Client: What kind of surface does this minibinder cover on its target, the S100-G-like protein from Acipenseroidei?

Consultant: A broad, largely hydrophobic one, formed by helices and loops and edged with polar and charged side chains.

Client: Here is the target: MSGLQPLEKNLLEIIALFNRYAKKEGHTKTLSKREASELISKELPNFMGKCDPKNVPDLDGDGEMTFEEFTVMILTVANAFNEMINSY

And the starting binder: QSDEAVDAFVDSFFRLVDPAQGRRHPSRRSRRFRRDAKRELREALRSGDPLEGAMRFAGFLLPGLIDLLAQ

Here is the predicted structure of the unmutated complex.
Amino acid sequence: MSGLQPLEKNLLEIIALFNRYAKKEGHTKTLSKREASELISKELPNFMGKCDPKNVPDLDGDGEMTFEEFTVMILTVANAFNEMINSY
Amino acid sequence: QSDEAVDAFVDSFFRLVDPAQGRRHPSRRSRRFRRDAKRELREALRSGDPLEGAMRFAGFLLPGLIDLLAQ
């Protein structure tokens, strides 16, 4: 615990967050669409509170998100956020 | 922001998303979502507040990326 730099802590916290919401449903640990939706609603409420609900797809279908896909989602949003802040 | 600048900006976001699906070409769902993202970015940029706009756009992207990426 002691000795970790802030970036190291942030990385481990992203990993822990994914695993907290993921349920084991067989051989691999993944997020269902429902679990991913819960994660973004509970952990990113200020972002989710800003969106137009008409633009939110139903996330009640089949589908599983791997950790790799989760990191792609996070990085895509982070990149978009960074570009918008730097364009103002 | 010109329409060309918005298009290029959004297109750059999806360079990571399309390969993560293991696809060589964008799916129909990916193309539709990208089109919607361009529209939403134009709306977000009209806010005049960069943080507010970025939060609005992130709120749009997150559910759509779950829908697109979770197979």

Consultant: The binder has three helices, and the third makes most of the contacts. Every structure and outcome here is a model's prediction, untested by experiment. Swaps are always in the binder, and each round is compared with the running best, initially the starting design.

Client: The first round is L51W/A58L, both in helix 3. How does it fare?

Consultant: L51 grazes the target's F81 and I85, while A58 rests on its F47. The pair comes out behind in the prediction. W51 packs on F81 and L58 reaches F47, V77 and F81, but the binder's E52, M55 and F57 each lose a contact. The added bulk may displace its neighbors.

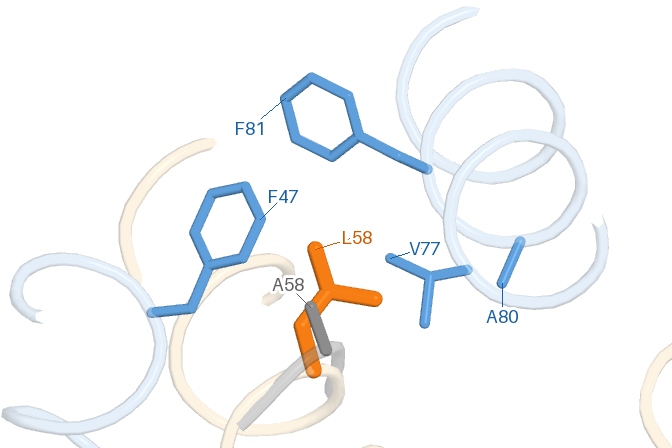
A58L beside the target's F47, V77, A80 and F81, with the old side chain gray, the new one orange and target residues blue. Each close-up shows one of several predicted models, with close polar atoms joined by dashes; the text follows the consensus of the predictions, so the two can differ.

Client: What about P50A/L65Y?

Consultant: In helix 3, P50 lies against the target's Y88, and L65 against its M73 and T76. These swaps are predicted to destabilize the complex. Both positions keep their partners, but the binder's L62 loses the target's F47. Tyrosine may be too bulky at 65, though either swap could be responsible.

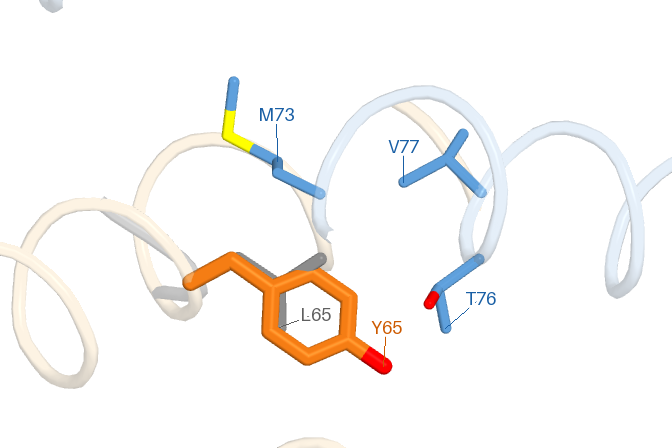
L65Y with the target's M73, T76 and V77.

Client: G53F/G59S replaces two glycines in helix 3. What happens?

Consultant: G53 only brushes the target's M84, and G59 its F47, M48 and C51. The prediction puts this variant behind. F53 packs on M84 and S59 on M48, while in binder helix 2, E40 loses its hydrogen bond to the target's N55 and L41 leaves M84. Perhaps filling these spaces shifts that helix.

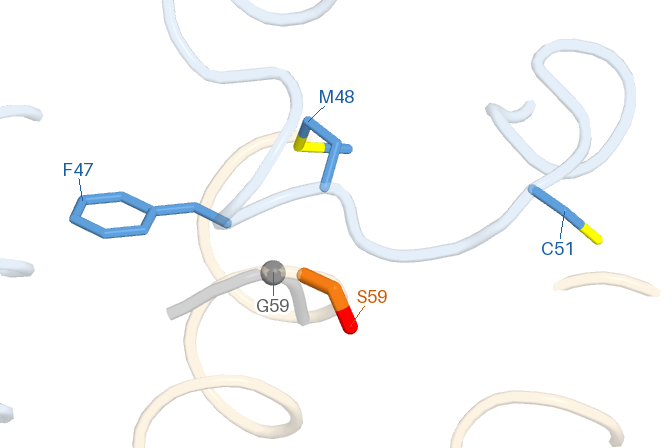
G59S near the target's F47, M48 and C51.

Client: And F9Y/G48V?

Consultant: F9, in helix 1, packs on the target's E83 and M84; G48, in a loop, skims its Y88. Predicted stability is about unchanged, so the starting design stays. Y9 trades M84 for a hydrogen bond to the backbone of the target's A80, and V48 has no steady contact. The gain and loss may cancel.

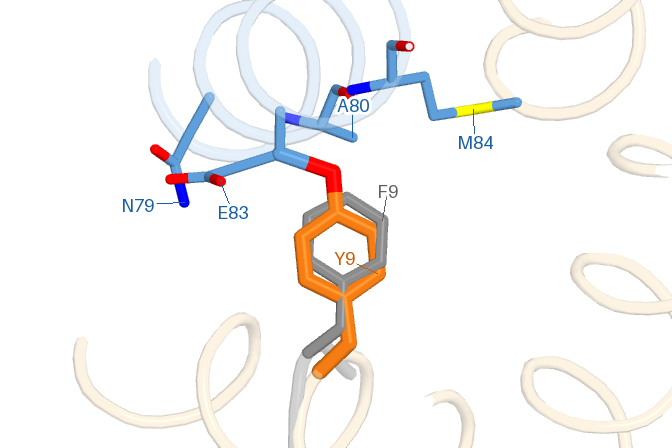
F9Y among the target's N79, A80, E83 and M84.

Client: How does R39K/E40M do in helix 2?

Consultant: R39 has marginal contact with the target's N55, and E40 hydrogen-bonds to it. The result is roughly level in the prediction. K39 makes no lasting contact and M40 only grazes N55, which suggests this peripheral hydrogen bond contributes little.

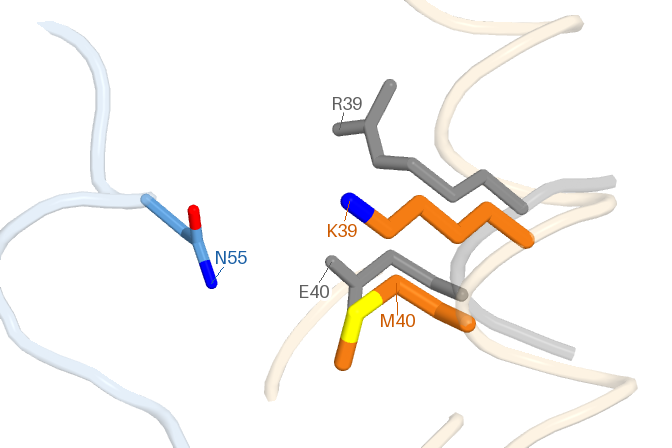
R39K and E40M near the target's N55.

Client: What do the two tryptophans of A54W/A58W do?

Consultant: In helix 3, A54 sits against the target's F81 and M84, and A58 against its F47. The design comes out far behind in the prediction. W54 keeps only M84, and although W58 reaches F47, A80 and F81, the binder's L41, P50 and M55 each lose a partner. Together with the first round, this suggests the alanines let the helix lie close to the target.

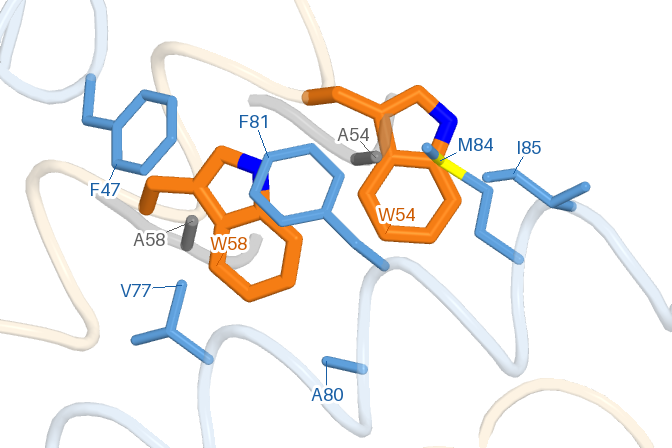
A54W and A58W with the target's F47, V77, A80, F81, M84 and I85.

Client: Where does M55F/P63V land?

Consultant: Both are in helix 3. M55 packs on the target's N46, F47, K50 and F81, and P63 on its I40, M48, V56 and P57. The pair is predicted to stabilize the complex and becomes the running best. F55 keeps all four partners and V63 exchanges I40 for L59, although the binder's E52 loses its salt bridge to K50. A rigid ring may suit the aromatic patch, and replacing proline restores a backbone NH to the helix. Their contributions can't be separated.

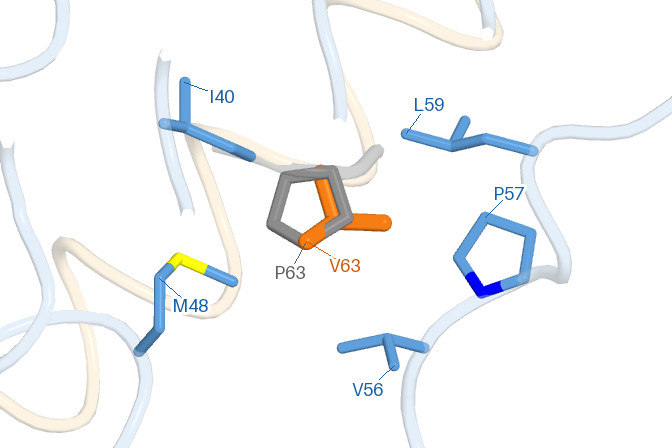
P63V against the target's I40, M48, V56, P57 and L59.

Client: Building on that, what about F13I/L65I?

Consultant: F13, in helix 1, packs on the target's T76 and A80, and L65 on its M73 and T76. This comes out ahead in the prediction, so both swaps join the running best. I13 now only brushes its partners, I65 keeps both of its own, and the binder's F60 and L61 lose the target's N55 and V77. The contacts don't explain the gain.

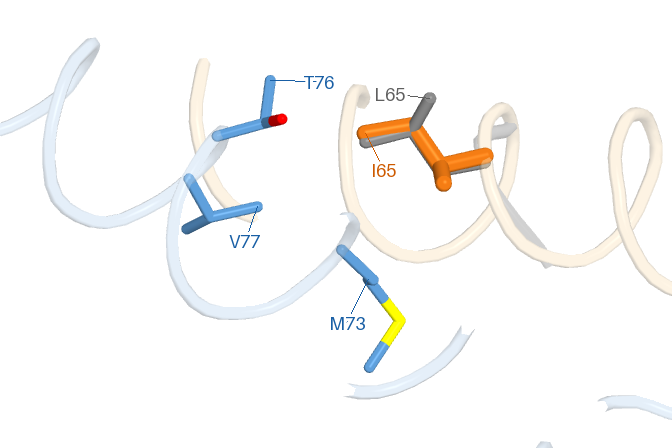
L65I beside the target's M73, T76 and V77.

Client: Next is V17I/G59A.

Consultant: V17, in helix 1, is at the edge of the target's V72 and T76, and G59 skims its F47, M48 and C51. The prediction shows no real change, and neither swap is kept. I17 packs on T76 and A59 on M48 and C51, but the binder's L62 and V63 lose M48. The new methyl group seems to take over a contact its neighbors were making.

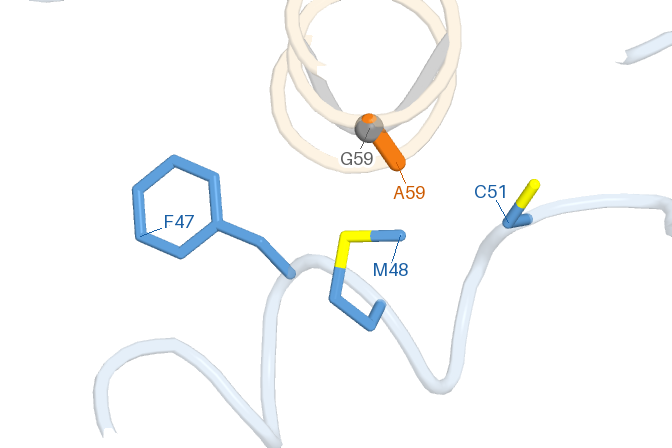
G59A near the target's F47, M48 and C51.

Client: And S47V/G59F?

Consultant: S47, in helix 2, has no steady target contact, and G59 has those same faint ones. This pair is predicted to destabilize the complex greatly. V47 still makes no steady contact. F59 reaches the target's I40, F47, M48, C51 and V56, while the binder's L62 loses I40 and F55 loses N46. The ring probably wedges into a space too small for it, so more contacts need not mean a better fit.

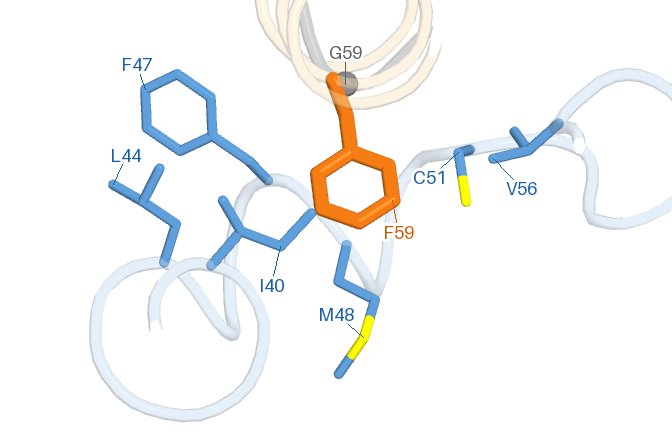
G59F among the target's I40, L44, F47, M48, C51 and V56.

Client: What happens with I66L/L69A, near the end of helix 3?

Consultant: I66 nestles among the target's A36, I40, L59, M65 and M73, and L69 leans on its E69. The variant falls far behind in the prediction. L66 keeps A36 and M65 and adds S37, but loses the other three, while A69 only grazes E64 and M65. Leucine branches farther from the backbone than isoleucine and may fit this pocket poorly; shortening 69 could add to the cost.

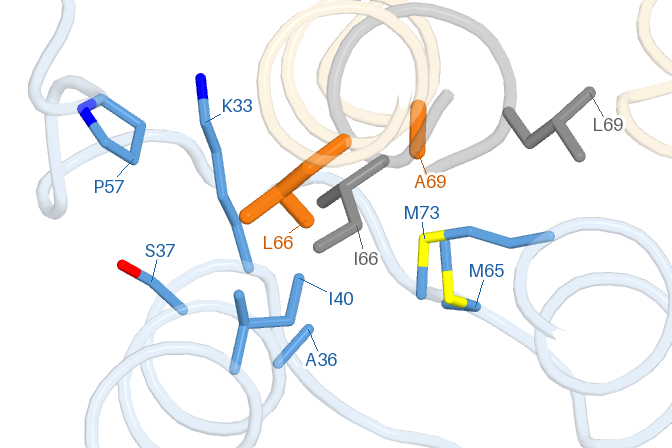
I66L and L69A with the target's K33, A36, S37, I40, P57, M65 and M73.

Client: How about E40Y/F57H?

Consultant: E40 packs on and hydrogen-bonds to the target's N55, and F57, in helix 3, covers its A80 and M84. A large destabilization is predicted. No reliable bound arrangement emerges, so there are no new contacts to read. Since losing E40 was tolerated earlier, a polar histidine on a hydrophobic patch is a plausible cause, but tyrosine's bulk can't be excluded.

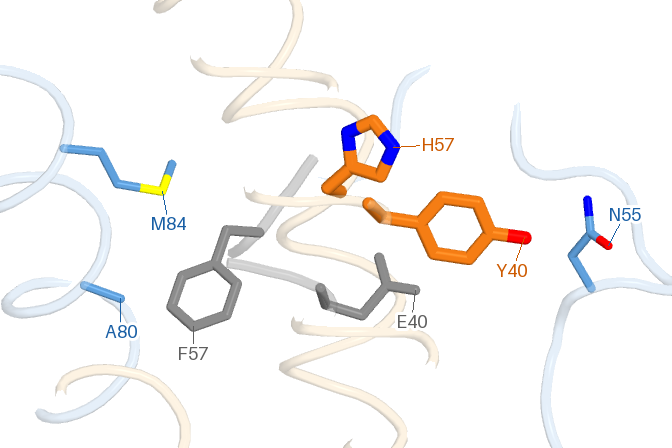
E40Y and F57H near the target's N55, A80 and M84.

Client: What if two earlier swaps are paired as G59A/I66L?

Consultant: G59 lies loosely by the target's F47, M48 and C51, and I66 fills its five-residue pocket. The combination comes out behind in the prediction. A59 packs on C51, while L66 loses the target's I40 and M73, and the binder's L62 loses I40 and M48. G59A was part of a neutral pair, so suspicion falls on leucine's shape at 66.

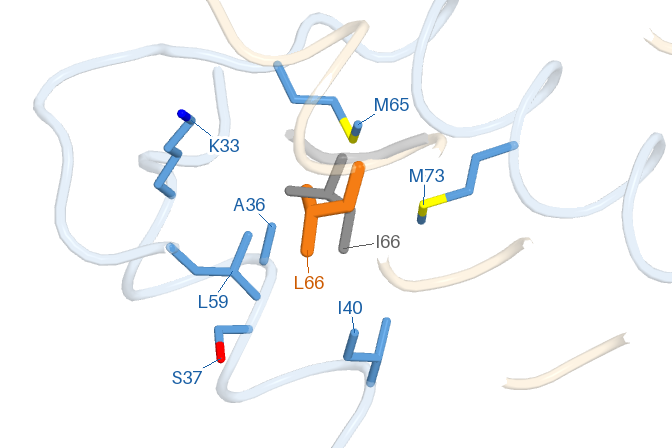
I66L with the target's K33, A36, S37, I40, L59, M65 and M73.

Client: And V17F/G59A?

Consultant: V17 is just within reach of the target's V72 and T76, as G59 is of its F47, M48 and C51. The prediction leaves this design far behind. F17 only brushes V72, and A59 again takes M48 from the binder's L62 and V63. Only position 17 differs from the neutral V17I/G59A, which implicates phenylalanine. Its ring may disturb helix packing, though the contacts say little about how.

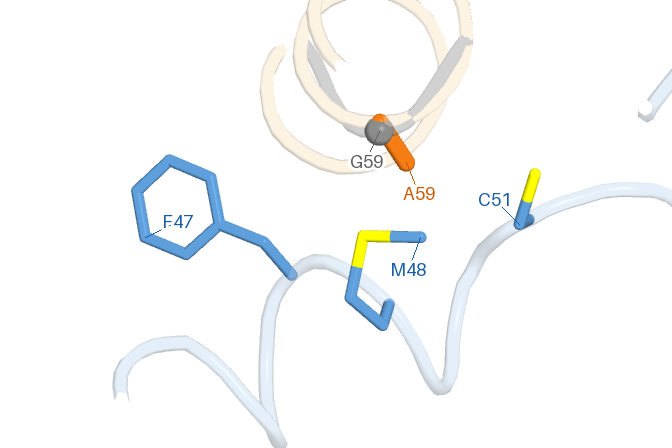
G59A beside the target's F47, M48 and C51.

Client: What does A20E/P50I do?

Consultant: A20, in helix 1, touches the target's V72, and P50 its Y88. The design comes out about even in the prediction and isn't kept. E20 has no steady contact, while I50 holds Y88 and adds M84. Either these edge positions are tolerant or the effects offset each other.

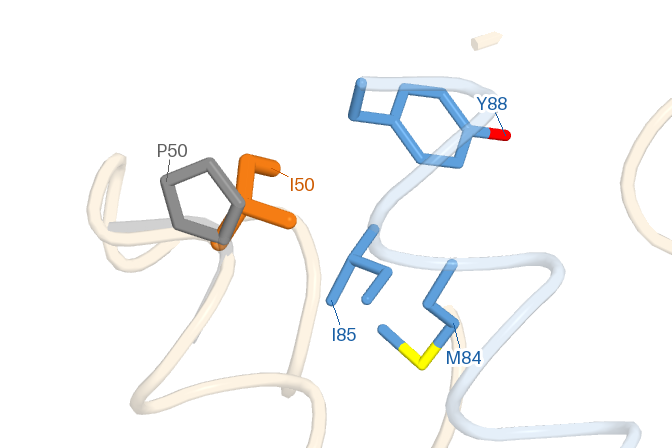
P50I with the target's M84, I85 and Y88.

Client: And F55L/I66W?

Consultant: F55 packs on the target's N46, F47, K50 and F81, and I66 on its A36, I40, L59, M65 and M73. These swaps are predicted to destabilize the complex by a large margin. L55 loses N46, W66 trades I40 for K33, and the binder's L62 loses M48. Both replacements tried at 66 miss I40, suggesting that isoleucine's shape matters, although the smaller residue at 55 may share the cost.

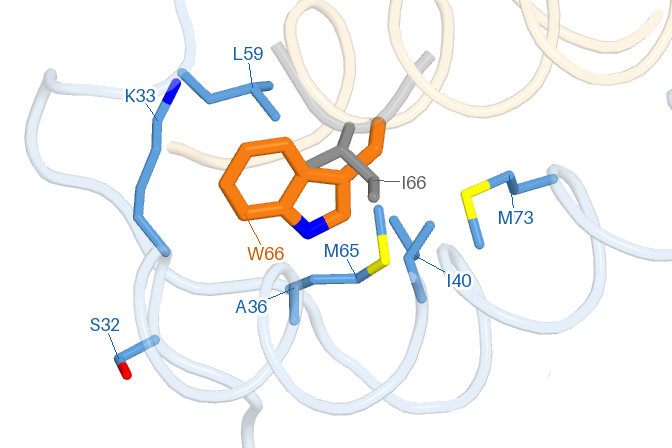
I66W among the target's S32, K33, A36, I40, L59, M65 and M73.

Client: Which design is best overall?

Consultant: The one carrying F13I/M55F/P63V/L65I, which comes out ahead of the start in the prediction and has a confidently modelled interface.

Its sequence is: QSDEAVDAFVDSIFRLVDPAQGRRHPSRRSRRFRRDAKRELREALRSGDPLEGAFRFAGFLLVGIIDLLAQ

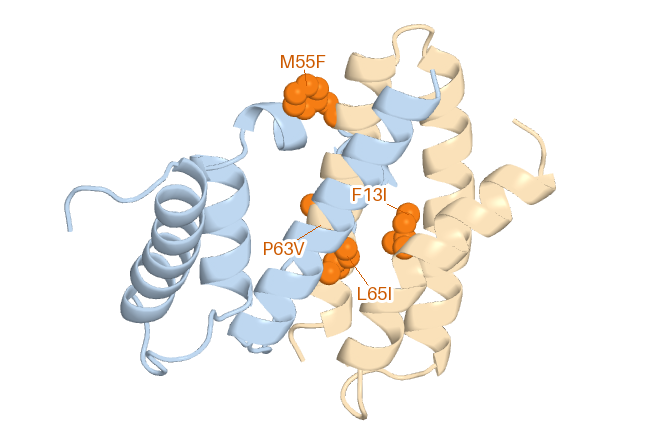
The final complex, with the target pale blue, the binder pale orange and side chains that differ from the start as orange spheres.

Client: So what does this target want from a binder?

Consultant: The predictions favor a close-fitting hydrophobic face on helix 3. L62, never swapped, sits at its center, against the target's I40, L44, F47, M48, M73 and V77. Around it they favor aromatic F55 by the target's F47 and F81, aromatic F57 over its A80 and M84, and compact, branched V63, I65 and I66. Small side chains appear to suit binder positions 54, 58 and 59, and aliphatic ones 13 and 17. At the rim, the binder's D67 and R24 form modelled salt bridges with the target's K33 and E69, though neither was varied.

The predictions disfavor bulk at binder positions 54, 58 and 59, an aromatic ring at 17, leucine or tryptophan at 66, and possibly a polar residue at 57. Because the swaps came in pairs, most of these preferences are inferences. Above all, avoid gaining contacts at one position by loosening the packing around it.